Interviewer: The target is a bacterial DUF5666 domain-containing protein: MPNIAVEGDVIAIPGTTPYPPAVSGAWLSGPVTYANYSKVSINGVGVIYEARCTFTFTGVGPTPPGNPVSGTEDLTLSAGDTAVNGAQSSVLLDGDMETGTYGNQLQVVAPANPAATG

The starting minibinder is: QSLSSALARELARQIRQLARIIAALPETYGVSPEAAMELFMEQAAIIIKRFLQAELEREERERRRREGEEEEEEEDD

Here is the predicted structure of the unmutated complex.
């Protein structure tokens, strides 16, 4: 069974496809924000069912050459994409992932809990 | 409105990345320094706003969690 995700376990990975009509530029991944259940936590950290991130593109288009281009892509990664056994409802698990139109990604990376040693 | 140390460090990192993206524009595509500065200011404002919004959403989650606990303590009669 994959590890259960808590706040902080989602990484945002910028994509590589330029925002149209740009020919050059890059995405930046802003902060990841979370939704959690009010009474469910692991070691004092909230268990999450949703993560969101707004990616920002900065670049240039070809017409005229060097014309500034900017854009955004909002991604939402929700636990409802897979069946999950939980105490009360579905939660995000290690390996859950959402990919956007421009290759931006949100991915759960939930390492084993420290309690594995105790 | 202050940011946690972790968010402040991440914000600084993203502003640095933005500056690197913008610095390449004049040489590669002939973008004027003025246009590059305007683009930087616009994009930096967006990034800063997002980090402030993330902190406000964190505060809102804490408030809603407290309210949710109060609602459950008010058991239905």

Designer: Every structure and outcome here comes from computer prediction, with nothing measured in a lab.

Interviewer: True or false: the binder replacements Y29F, L39Q and Q43K together change binding very little.

Designer: False; predicted binding deteriorates. In the starting binder, Y29 and Q43 hydrogen-bond to the target's S24 and T58 respectively, while L39 rests against target T58 and P68. The candidate has no reliable bound structure, and no single replacement can be blamed.

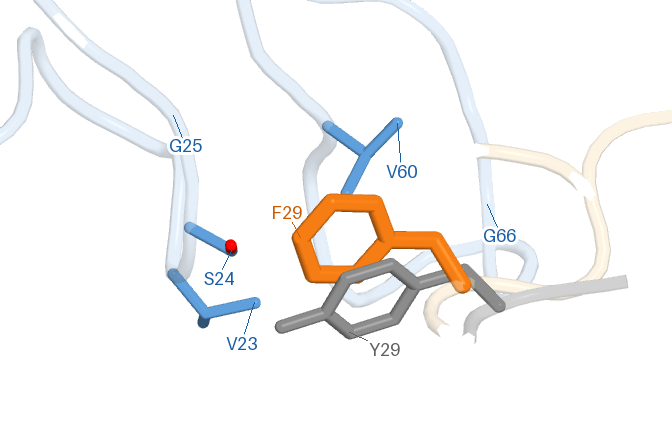
Y29F, overlaid on the starting pose near target S24 and V60, with the old side chain gray, the new one orange and target residues blue. The close-ups each come from a single predicted structure, whose polar contacts are dashed; the text counts only contacts that most of the models share.

Interviewer: How does predicted affinity change with F51N?

Designer: It falls. The ring of F51, on the binder's second helix, covers target G30 and P31. With asparagine the binder's placement is uncertain, perhaps because a small polar group cannot replace that nonpolar contact.

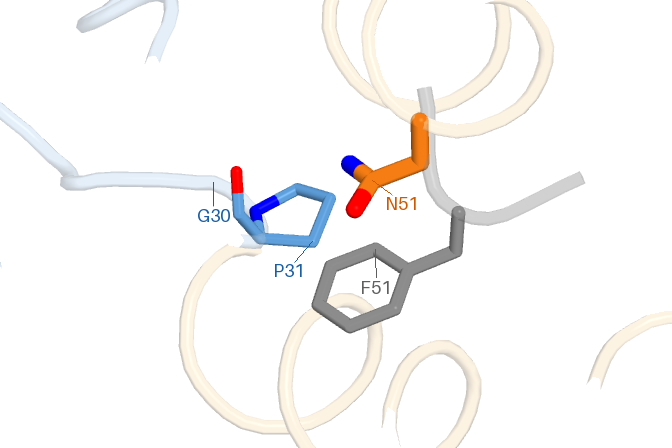
F51N, overlaid on the starting pose beside target G30 and P31.

Interviewer: Do A35R, L39F and R50N leave binding intact?

Designer: Yes, and predicted binding improves greatly, making this the current lead. Binder F39 keeps leucine's partners, target T58 and P68, and may cover them more fully. R35 only grazes the target's P65 to P68 stretch, and N50 gives up arginine's hydrogen bond to target T56. Elsewhere, binder I22 meets target T58, and binder Q43 bonds to the backbone of target F57. This candidate alone cannot divide the credit.

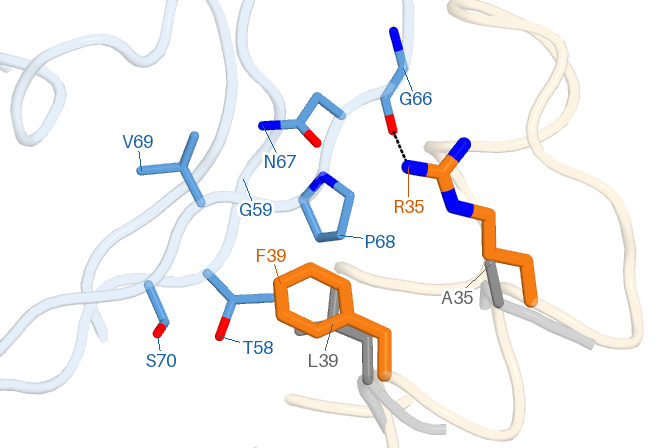
L39F and A35R, with target T58, G66, N67 and P68.

Interviewer: What happens when the current lead carries L18R?

Designer: Predicted binding deteriorates. L18, on the binder's first helix, sits against target T58. Arginine instead reaches target L28 and hydrogen-bonds to T56, while binder I21 loses its hold on target A26, L28 and T58. The new bond apparently cannot repay the disturbed packing.

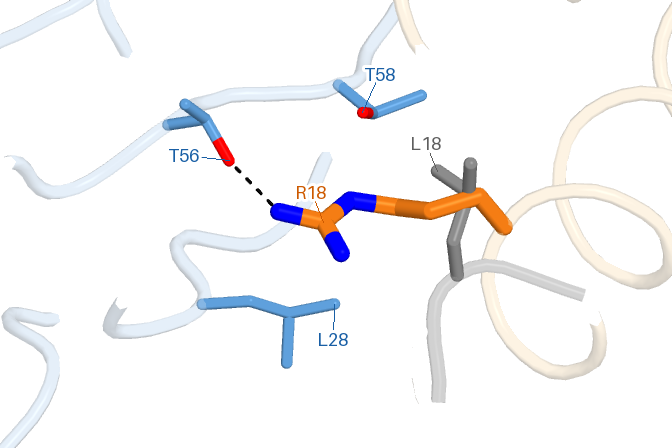
L18R among target L28, T56 and T58.

Interviewer: Suppose L18E, I21L and R61M are present. Is this a poorer binder?

Designer: Yes, a far poorer one is predicted, with no dependable bound arrangement. In the current lead, L18 and I21 share target T58, and R61 bonds to the backbone of target Y34. Burying a charge at binder position 18 could be costly, but that replacement isn't isolated.

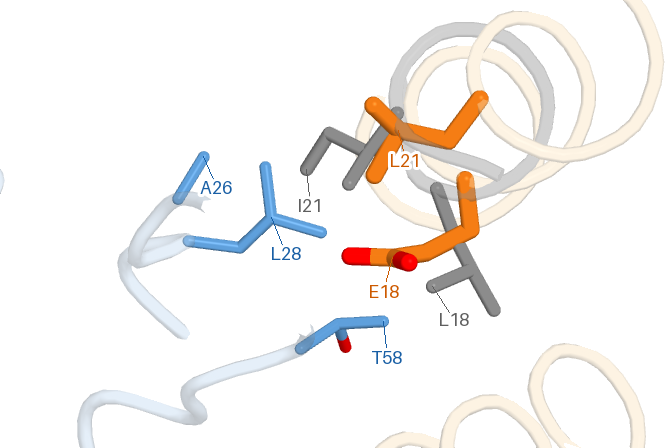
I21L and L18E, overlaid on the lead's pose near target A26, L28 and T58.

Interviewer: Is the R35A candidate likely to gain or lose affinity?

Designer: Likely neither; computed affinity holds. Alanine drops arginine's glancing contacts with target P65 to P68, which suggests the earlier gain comes from L39F, R50N or both. The current lead keeps R35.

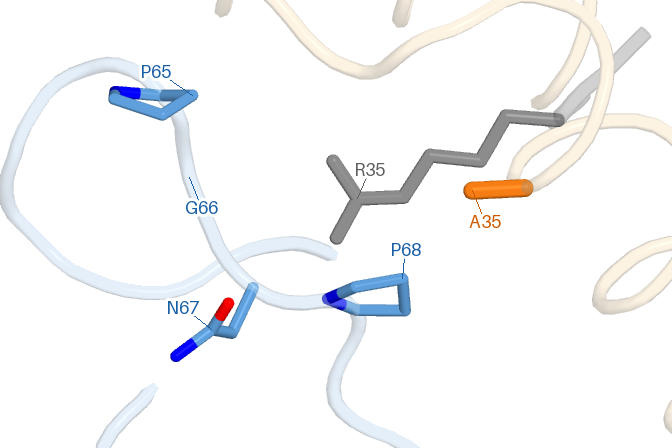
R35A beside target P65, G66, N67 and P68.

Interviewer: True or false: L18Y, Y29I and F39Q make little difference.

Designer: False; modelled binding deteriorates sharply, and no convincing complex emerges. Three packing sites change at once: binder L18 on target T58, binder Y29 on target V23, S24 and V60, and binder F39 on target T58 and P68. Polar glutamine may be a poor substitute for that last ring.

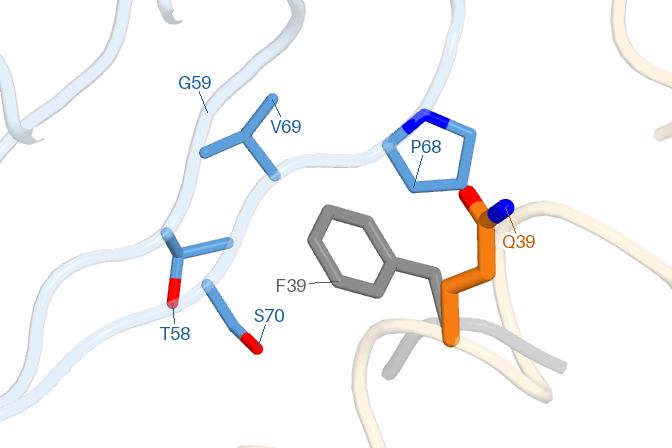
F39Q, overlaid on the lead's pose near target T58, P68 and S70.

Interviewer: Describe the change in predicted affinity from Q14F.

Designer: It falls steeply. Q14, on the binder's first helix, hydrogen-bonds to the backbone of target S29. Phenylalanine touches S29 but cannot make that bond, so this spot seems to need a polar partner.

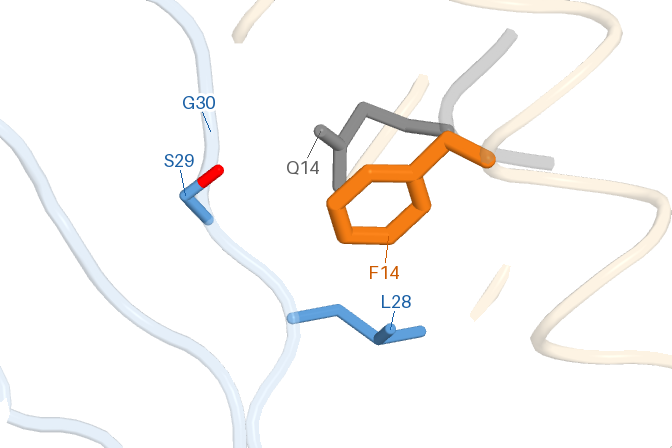
Q14F beside target L28, S29 and G30.

Interviewer: Does Q17E leave binding intact?

Designer: Yes, predicted binding is essentially untouched, and the current lead stays. Both side chains lie against target L28 from the binder's first helix, so their similar shape probably matters more than charge.

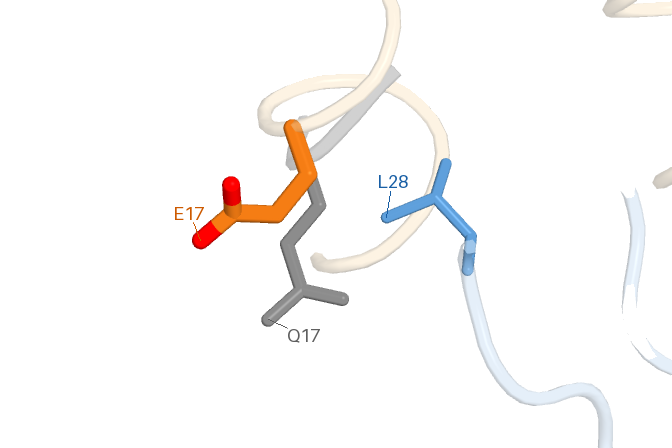
Q17E next to target L28.

Interviewer: What happens to binding with R61Q?

Designer: It is predicted to improve, and this becomes the current lead. Arginine's bond to the backbone of target Y34 goes, and glutamine only brushes target Y34 to N36. However, binder L7 now meets target P31, while binder Q43 and N50 gain hydrogen bonds to target S70 and T56 respectively. The shorter side chain may let the helices settle better.

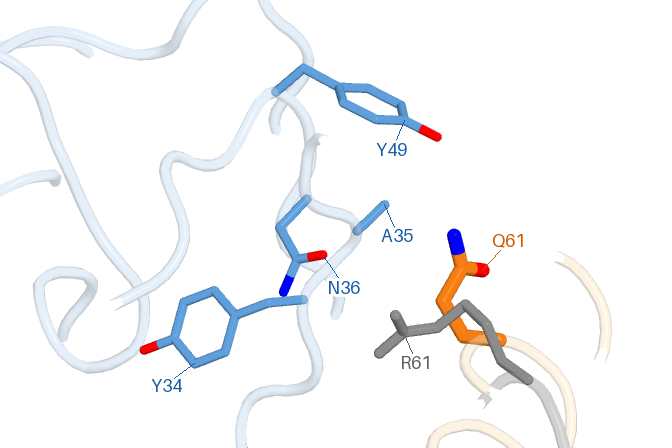
R61Q near target Y34, A35 and N36.

Interviewer: Would L18H with I21L make this a poorer binder?

Designer: Yes, much poorer by prediction, with no trustworthy placement on the target. Binder L18 and I21 normally cover the patch formed by target A26, L28 and T58. Histidine's polarity or leucine's different branching could spoil that fit.

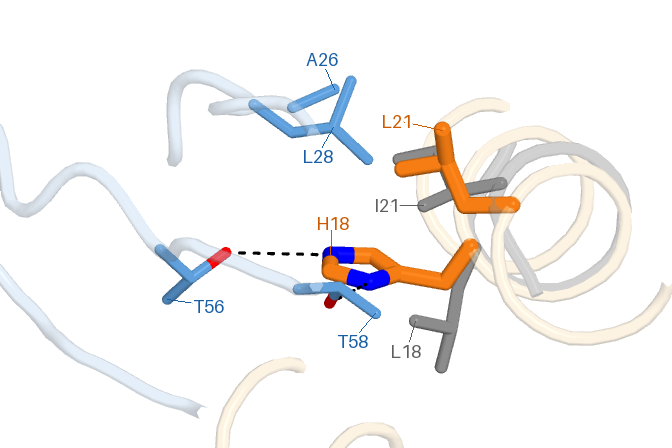
I21L and L18H, with target A26, L28, T56 and T58.

Interviewer: Would you expect Y29L, F51L and E72D to gain or lose affinity?

Designer: The expected loss is large. Binder L29 keeps target V23 and V60 but loses S24, and binder L51 still meets target P31. Binder D72 touches target K39 without glutamate's salt bridge. The recently gained contacts of binder L7 and N50 also vanish. All three side chains shrink, so lost reach may add up.

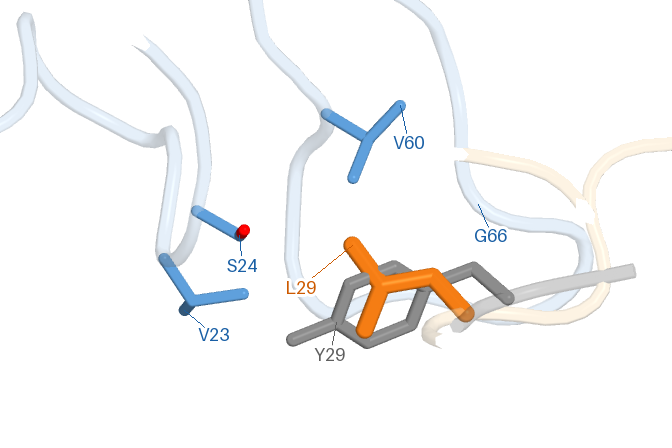
Y29L near target V23, S24 and V60.

Interviewer: True or false: Q14N with V31N changes binding very little.

Designer: False; predicted binding improves, and both enter the current lead. Binder N14 preserves the bond to the backbone of target S29. In the binder's loop, V31 only skims target V60, and N31 has no lasting contact. These contacts don't explain the gain.

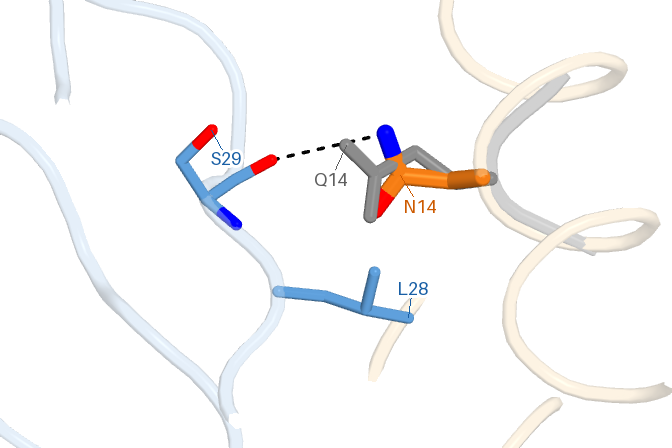
Q14N beside target L28 and S29.

Interviewer: How does predicted affinity respond to L25D?

Designer: It drops sharply. L25, in the binder's loop, nestles against target G59 and V60, whereas the aspartate candidate finds no reliable position. A carboxylate is costly to strip of water, and this nonpolar surface probably offers little in return.

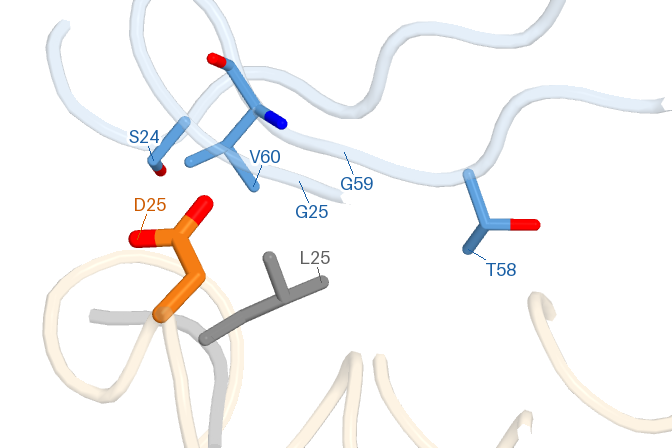
L25D, overlaid on the lead's pose near target G59 and V60.

Interviewer: Do L7N, E10Q and E75A leave binding intact?

Designer: Yes, computed binding is about the same, so none is kept. Binder N7 loosens leucine's contact with target P31, while binder Q10 adds backbone hydrogen bonds to target S29 and G30, possibly an even trade. Binder position 75 has no steady contact either way.

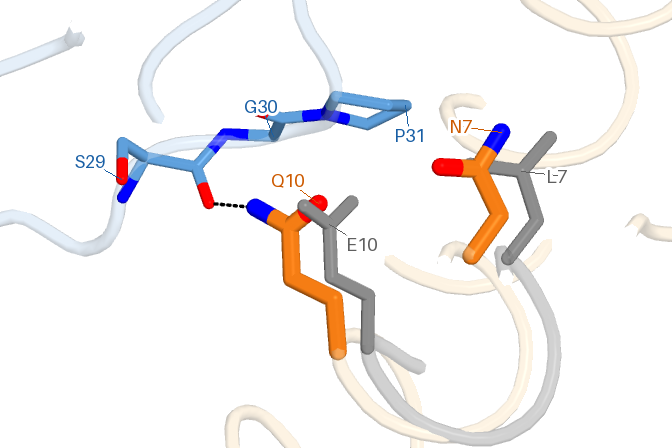
E10Q and L7N beside target S29, G30 and P31.

Interviewer: What happens with P26T, T28L and F39I?

Designer: Predicted binding deteriorates badly, leaving the complex uncertain. Binder P26 and T28 hardly reach the target, though proline may shape their loop. Isoleucine may also fit target T58 and P68 less well than the binder's F39 ring does. These effects can't be separated.

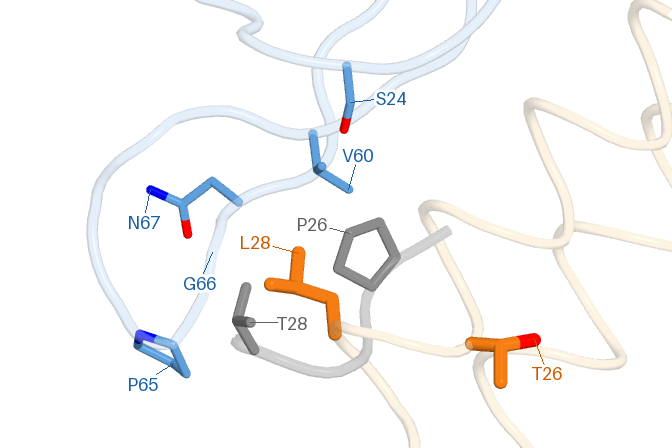
T28L and P26T near target S24, V60, P65 and G66.

Interviewer: Suppose I22S and L25M are present. Is the binder poorer?

Designer: Yes, far poorer in the prediction, with no credible bound structure. Binder I22 leans on target T58, and binder L25 on target G59 and V60. Serine removes nonpolar bulk and methionine changes shape, and either could loosen the fit.

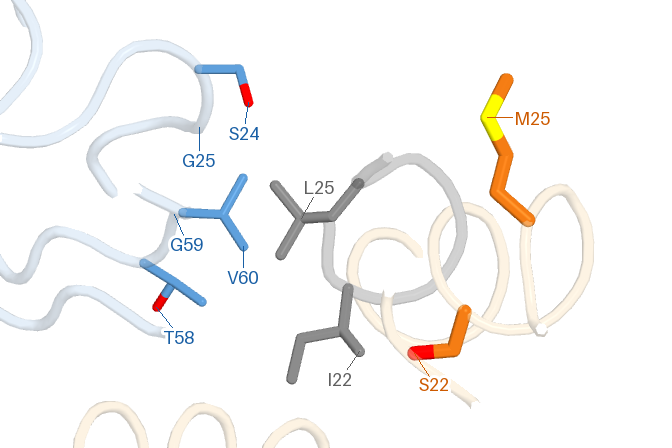
L25M and I22S, overlaid on the lead's pose near target T58, G59 and V60.

Interviewer: Which design comes out best overall?

Designer: The one carrying Q14N, V31N, A35R, L39F, R50N and R61Q. It is predicted to bind far better than the start, with a confidently modelled interface: QSLSSALARELARNIRQLARIIAALPETYGNSPERAMEFFMEQAAIIIKNFLQAELEREEQERRRREGEEEEEEEDD

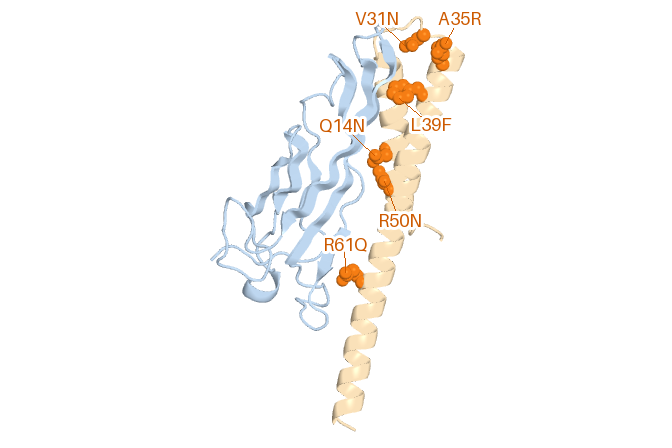
The whole final complex, with the target pale blue, the binder pale orange and side chains that differ from the start as orange spheres.

Interviewer: What does this target want from a binder?

Designer: The predictions favor close nonpolar packing around target T58 and nearby L28, V60 and P68, supplied by binder L18, I21, I22, L25 and F39. They also favor keeping the binder's aromatic Y29, and F51 against target P31. Around this core, neutral amides make hydrogen bonds: binder N14 to the backbone of target S29, binder Q43 to target F57, T58 and S70, and binder N50 to target T56. Glutamine is preferred to arginine at binder position 61, while positions 17 and 35 tolerate the replacements tried.

The single replacements argue against arginine at binder position 18, aspartate at 25, phenylalanine at 14 and asparagine at 51. Even mild nonpolar swaps at 21, 25 and 39 deserve caution, although that evidence comes only from combined replacements.